# Shaping a minibinder for a Shinella PAS domain-containing protein

An arginine sits at one end of this binding site, and the starting binder gathers around it with backbone hydrogen bonds, a salt bridge and hydrophobic side chains. It belongs to our target, a PAS domain-containing protein from Shinella, of which the sequence here may be a single domain.

Target: MLDREIEPALAAVLQKEAQNVGDLRCQFQFVLDLLREDADDRACVLRQAQTLKILLDRYFGAQEAEGPLSIPAIDVVRPSAVSRVTEDGLLNEAILDSLPDRVAVITTDYRYIYSNSLNASRFSEKPIDLVGRHIVEFIGLQRFESRVKRHLDRCFGGELVEYDYISSGRGSAVTRCRMTPCLSAAGDVIGAILVLQDFQESSRDPMAA

Starting binder: SLEEIKRLRREQIDLVVQFLDVYRQLEELLNDESPDSEARFKRVKRRFKRVAKAVIKVTIELWEAREREREENAN

Folding the sequences together gives this model.
Amino acid sequence: MLDREIEPALAAVLQKEAQNVGDLRCQFQFVLDLLREDADDRACVLRQAQTLKILLDRYFGAQEAEGPLSIPAIDVVRPSAVSRVTEDGLLNEAILDSLPDRVAVITTDYRYIYSNSLNASRFSEKPIDLVGRHIVEFIGLQRFESRVKRHLDRCFGGELVEYDYISSGRGSAVTRCRMTPCLSAAGDVIGAILVLQDFQESSRDPMAA
Amino acid sequence: SLEEIKRLRREQIDLVVQFLDVYRQLEELLNDESPDSEARFKRVKRRFKRVAKAVIKVTIELWEAREREREENAN
């Protein structure tokens, strides 16, 4: 029985959110026991990883702030102004912070290299404090794996990407994300430029991915 | 303490990122018929098991640290 599917009874063990550390240990011990089976079948090993991912989706969490759509705000700290003392660098930051949209740049390793003040405030962060951090910390495992990673990967391959997503909470129904490849001076794709627009109309589809 | 919780969370985030990388490689290998895919699968499987054990451990430790902090603040 080394190559078995997750049965309904096994799914039932994983179904409930842990109420205490004992429940948590029991759920993760189930995964550790699966790993001991030493499967040689690639599909079996992938299913073990999928089982672990279900538990991690549950207990890792996300850091996206809930709340009303942000009015453009002046951030007292402007990180790019300090790091580059050039007129071109200062102008670019001023332009990006004047936009009514959330703006971010994500590397091919899925880490922030830039965020404007409006975007960082959705995570209760300052722009400089996002730099170098992986996007999964902020949007969570499920959103990253189910949708966002695939869109980023298409953009890293040179595509212009656009998609909508639904923020949890009552203040926002739909957010549109547009992605453009971010190129180095040498012309290599080094990331994706994200522009996010929030729509305040009624929620037609409250489902979140 | 809050410092312990922050340290454990950072470790958890790092291990989750490693897990996502291993997960992607397992997906790539599922139907990979290249000549070296079996050797690569064995390396990725070993890494998966190592990362899985580590992320489970830190996730439990983080839960425990948060419980200790809550209990300290309840009285």

Every structure and verdict on binding here is predicted by computer, and none has been measured.

The binder is a 75-residue miniprotein that meets the target with two helices. Helix 1 runs from target F60, past L56 and A49, toward that arginine, R42. Helix 2 returns across target V45, L35, F28 and V21. Each round mutates the best design so far, the incumbent, and is judged against it. All mutations are in the binder.

## Round 1: E3A

E3A leaves the ranking about where it was. Near the start of helix 1, neither glutamate nor alanine keeps up any contact with the target, so there is probably little to gain or lose. The starting design remains the incumbent.

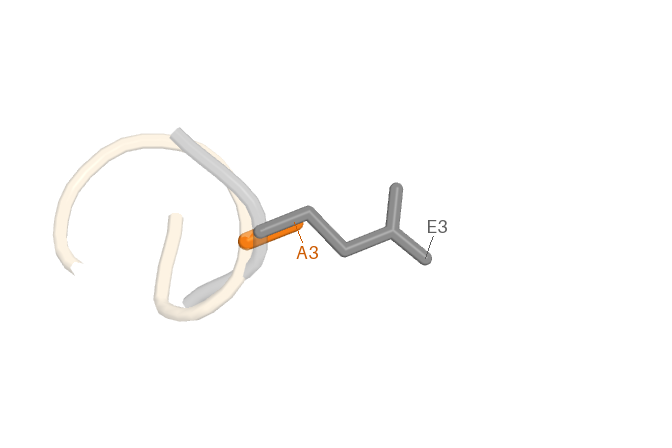
E3A, with the old side chain in gray and the new one in orange; target residues, blue in close-ups, are too distant to appear here. Dashes in these pictures mark polar contacts in a single prediction; the description keeps to bonds found in a majority of the models.

## Round 2: L30T and F48V

Together, L30T and F48V score about level with the incumbent and are not kept. Binder L30, on helix 1, rests against target R42 and A43, while threonine only grazes R42 and L46. On helix 2, F48 fits among target L35, V45, Q48 and A49, and the smaller valine hardly reaches L35.

Giving up that much packing might be expected to hurt. New contacts may compensate: binder Y23 gains a hydrogen bond to target Q50, and binder L26 settles against target L46.

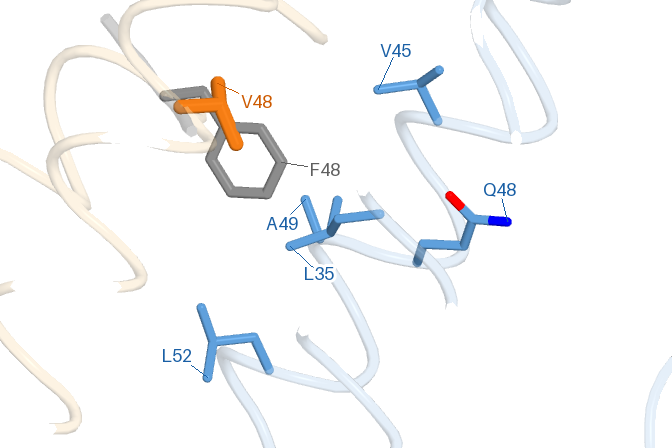
F48V among target L35, V45, Q48, A49 and L52.

## Round 3: Y23R

With Y23R, predicted affinity is essentially unchanged. The helix 1 tyrosine lies across target L46, A49, Q50 and K53. Arginine retains the contacts with A49 and K53 and forms a salt bridge with target E145. Trading some packing for a charge pair appears to be an even exchange, and the tyrosine stays.

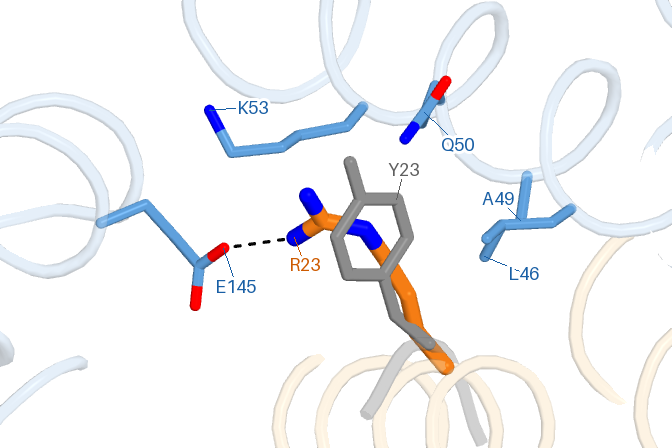
Y23R with target L46, A49, Q50, K53 and E145.

## Round 4: S37F and K53R

The helix 2 pair S37F and K53R makes no real difference to the ranking, so the incumbent holds. Binder S37 hydrogen-bonds to target R42, whereas phenylalanine leans against it, and the salt bridge from binder E38 to that arginine disappears. Target R42 seems able to accept packing in place of some polar contacts. At binder position 53, lysine skims target L32, and arginine only skims L32 and L35.

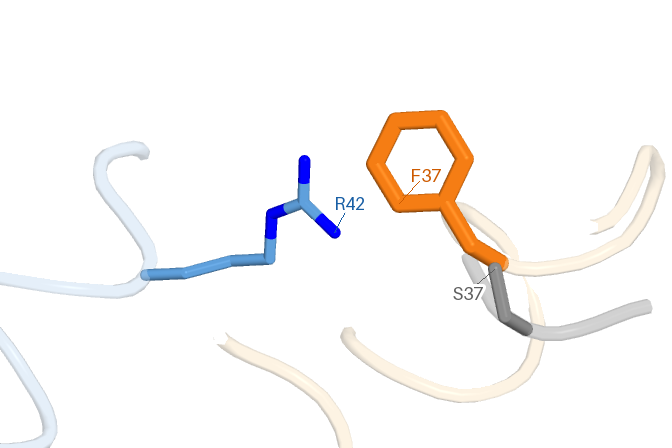
S37F beside target R42.

## Round 5: K53L and V55K

K53L with V55K is predicted to diminish binding, and both are dropped. Leucine at binder position 53 makes firmer contact with target L32, and lysine at 55 still lies against target L56, as valine did. The binder shifts, however, and helix 1 loses contacts with target A49, H134 and E137.

Placing a charge against a hydrophobic leucine is a plausible cost, but the mutations arrive together and neither can be blamed alone.

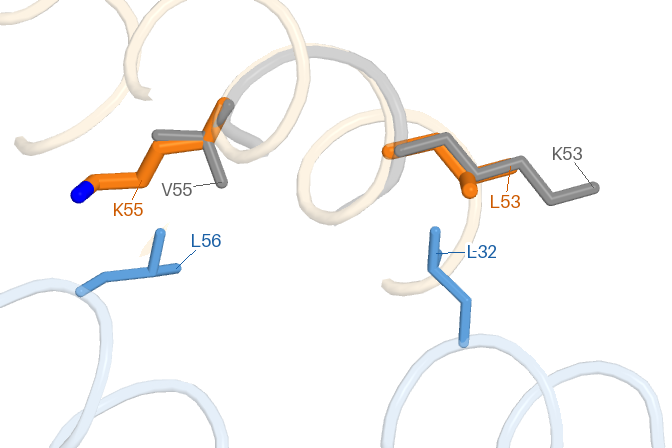
V55K and K53L with target L32 and L56, the old binder overlaid on the new pose.

## Round 6: F41Y and V55T

By the model, F41Y plus V55T is about as likely to bind as the incumbent, which stays in place. On helix 2, F41 touches target D40, R42 and V45, while tyrosine keeps only R42. Threonine at binder position 55 preserves the contact with target L56. It is uncharged and shaped much like valine, which may be why it is tolerated.

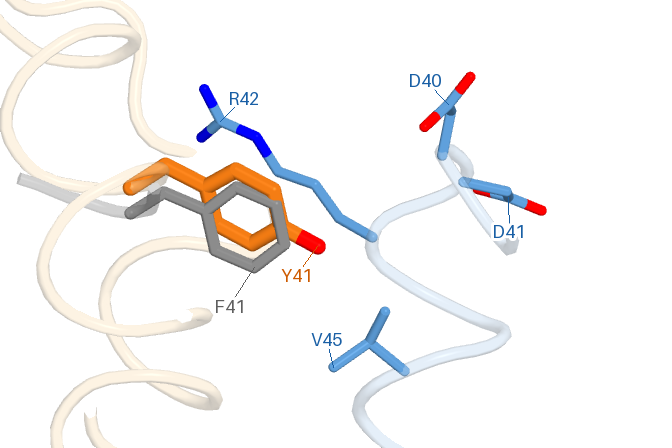
F41Y near target D40, D41, R42 and V45.

## Round 7: I56E and I60F

The design carrying I56E and I60F ranks lower and is set aside. Binder I56, on helix 2, nestles into a hydrophobic patch of target F28, V31, L32 and L52, and glutamate holds on to L32 alone. A turn further along, binder I60 meets target L24, R25 and F28, while phenylalanine keeps R25 and F28.

Carboxylates are costly to strip of water, so glutamate in that patch is a reasonable suspect. The bulkier ring at position 60 could also contribute.

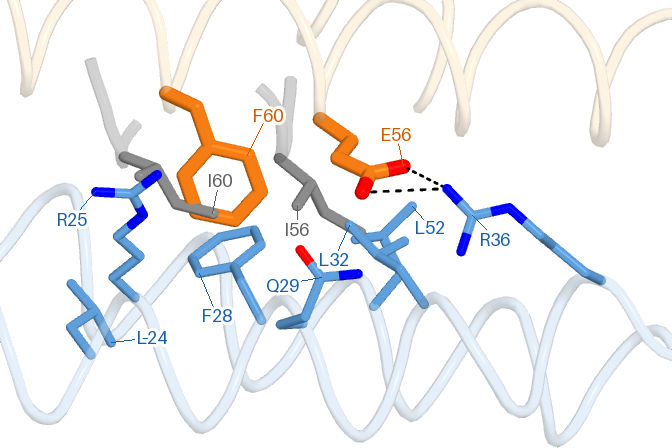
I56E and I60F with target residues including L24, R25, F28, L32 and L52.

## Round 8: L20S and K42Q

L20S and K42Q together are predicted to boost binding, and this design becomes the incumbent. Binder L20, on helix 1, sits against target V136, L141, F144 and E145, but serine has no lasting contact. Nearby binder residues also let go of target H134, E137 and L141. On helix 2, K42 has no consistent partner, and glutamine merely brushes target D40.

The contacts, mostly losses, do not explain the gain, and neither mutation is tested alone. They do suggest that packing against this stretch of the target is dispensable.

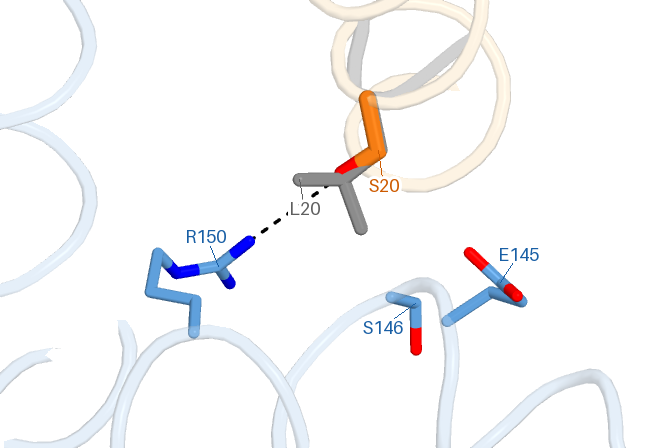
L20S with target E145, S146 and R150, the old binder overlaid on the new pose.

## Round 9: I60K

I60K scores far below the incumbent and is discarded. The isoleucine lies against target R25 and F28, while lysine finds no stable partner. The binder moves, losing contacts as far apart as target F60 and D40. Lysine probably suffers both from giving up hydrophobic packing and from bringing a positive charge near target R25.

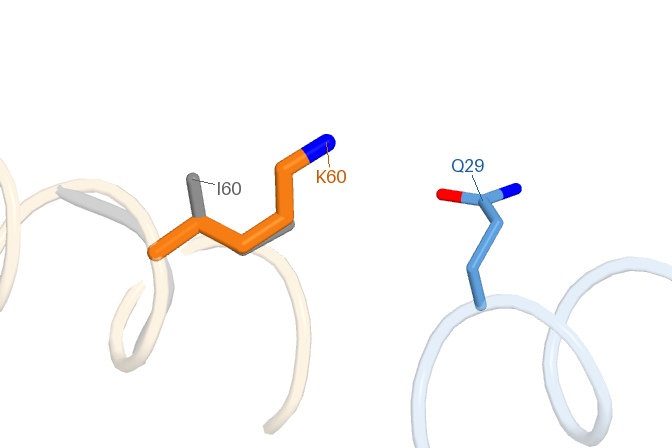
I60K with target Q29, the old binder overlaid on the new pose.

## Round 10: V16A

Predicted binding holds steady with V16A, which is not carried forward. Alanine on helix 1 still reaches target F60, as valine does, and binder I13 and V17 regain contact with target E137 and H134, respectively. A small side chain seems sufficient here.

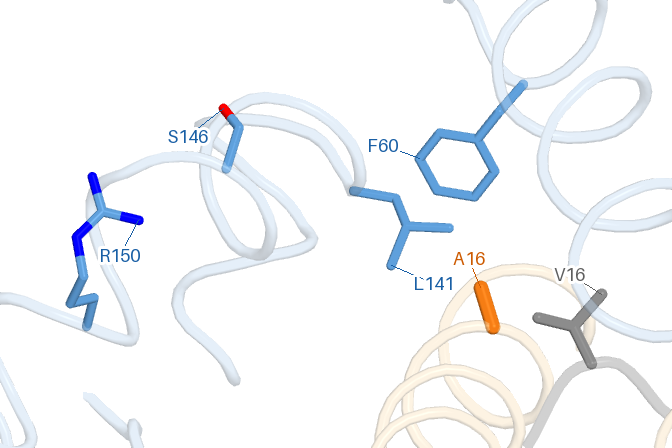
V16A with target F60, L141, S146 and R150.

## Round 11: Y23K

Y23K ranks alongside the incumbent, so tyrosine is retained. The pose shifts, and lysine keeps contact with target A49, Q50 and K53 but not L46. Taken with Y23R, this suggests that a long side chain can stand in for the aromatic ring, even with a positive charge at its tip.

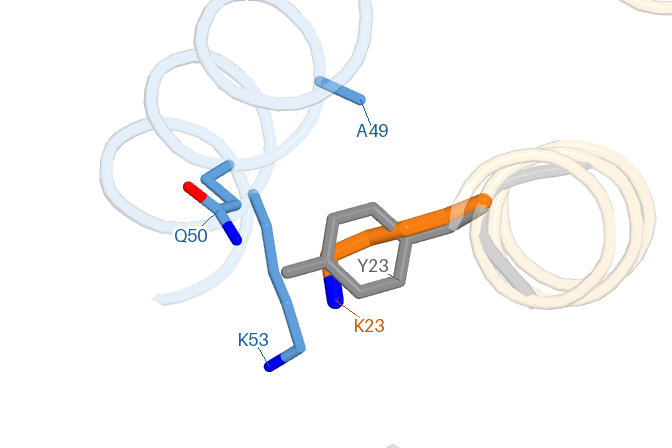
Y23K with target A49, Q50 and K53, the old binder overlaid on the new pose.

## Round 12: K49P and E64L

Combining K49P and E64L has little effect on predicted affinity, and neither is adopted. Binder K49 hydrogen-bonds to the backbone of target L35, which proline only grazes. Leucine at binder position 64 keeps the glutamate's packing against target V21 but cannot form its salt bridge with target R25.

Neither polar link looks essential. Still, proline usually strains a helix, so its apparent tolerance within helix 2 deserves caution.

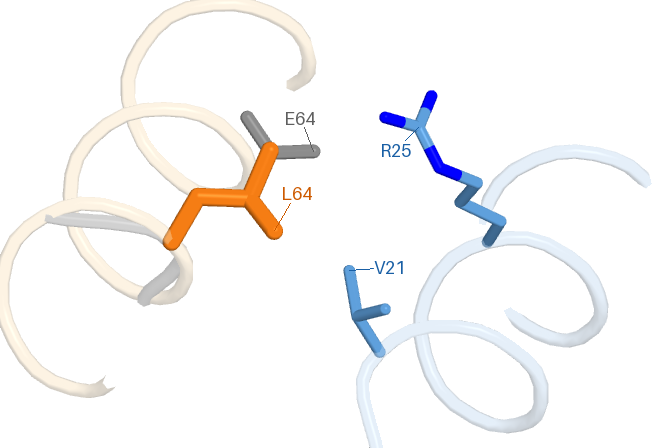
E64L with target V21 and R25, the old binder overlaid on the new pose.

## Round 13: R9M

R9M comes out about even, leaving the incumbent unchanged. The helix 1 arginine rests on target F60 and hydrogen-bonds to its backbone. In a shifted pose, methionine instead meets target L69, S70 and I71. That new, largely hydrophobic contact may offset the one it replaces.

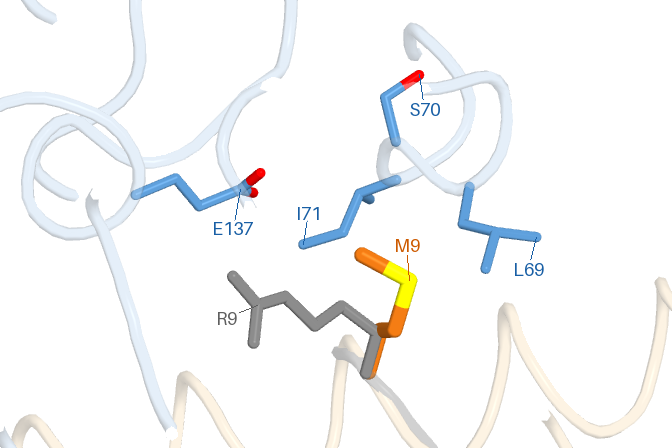
R9M with target L69, S70, I71 and E137, the old binder overlaid on the new pose.

## Round 14: I60E

I60E makes the design far less likely to bind, by the model, and is rejected. Glutamate touches target V21 and R25 and even forms a salt bridge with the latter, but it loses the isoleucine's contact with target F28. The pose shifts, and binder F19 and L26 lose their respective contacts with target A49 and V45.

Both charges have now fared badly here, so repulsion from target R25 cannot be the whole story. The likelier common cause is the loss of a hydrophobic side chain against target F28.

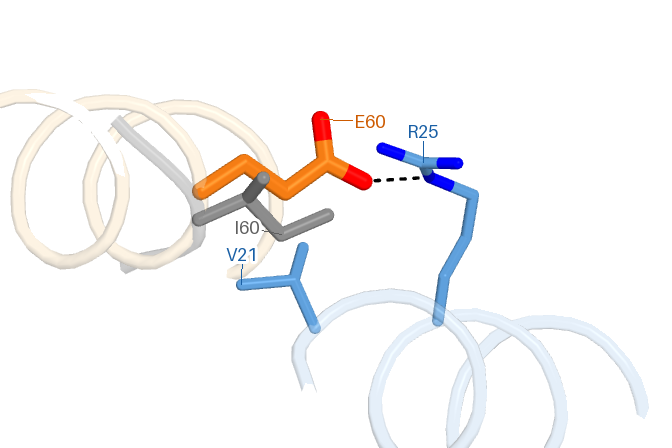
I60E with target V21 and R25, the old binder overlaid on the new pose.

## Round 15: T59F

T59F ranks higher and takes over as the incumbent. Threonine on helix 2 reaches only target F28. Phenylalanine keeps that contact and extends to target L56, Y59 and F60.

This is a lone mutation, so the credit is its own. The ring probably fills a hydrophobic, largely aromatic hollow that threonine is too small to span.

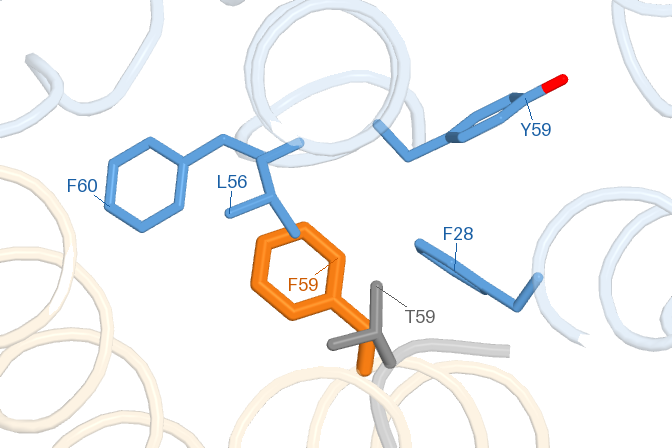
T59F among target F28, L56, Y59 and F60.

## Round 16: I13V

Predicted affinity is lower with I13V, so isoleucine stays. Both side chains contact target F60 from helix 1, and valine also touches target E137. Nearby, binder R9 gains a hydrogen bond to the backbone of E137, while binder R10 comes up against target R133.

Repulsion between R10 and R133 could be the cost, as could a looser fit from the shorter side chain. The contacts do not settle it.

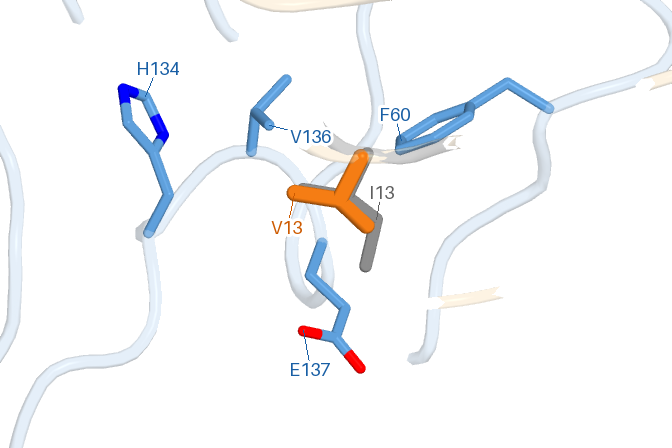
I13V with target F60, H134, V136 and E137.

## The best design

The overall best is the design from round 15. It carries L20S, K42Q and T59F, ranks above the starting binder, and has a confidently predicted interface.

Final binder: SLEEIKRLRREQIDLVVQFSDVYRQLEELLNDESPDSEARFQRVKRRFKRVAKAVIKVFIELWEAREREREENAN

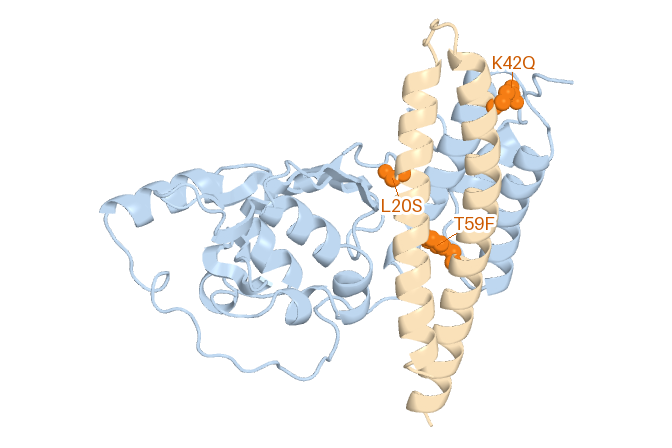
The whole final complex, with the target in pale blue, the binder in pale orange and side chains that differ from the start as orange spheres.

## What this target wants

Above all, the predictions favor hydrophobic side chains around target F28. Binder position 59 does better with a phenylalanine that also reaches target L56, Y59 and F60. Position 60 favors isoleucine, and either lysine or glutamate there brings a large predicted loss. Isoleucine also looks worth keeping at 56, and an uncharged residue at 55, though the evidence for both comes from paired mutations.

On helix 1, the model prefers isoleucine to valine at position 13, against target F60. It accepts alanine at 16 and long, positively charged side chains at 23. Serine at 20 and glutamine at 42 are favored as a pair, for reasons that remain unclear. Binder F19 and W63 make broad modelled contacts, but no round tests them.

Around target R42, binder positions 30, 37 and 41 tolerate the substitutions tried. The predictions leave room to experiment at that end, while advising against charges in the hydrophobic patch around target F28, even when a salt bridge is on offer.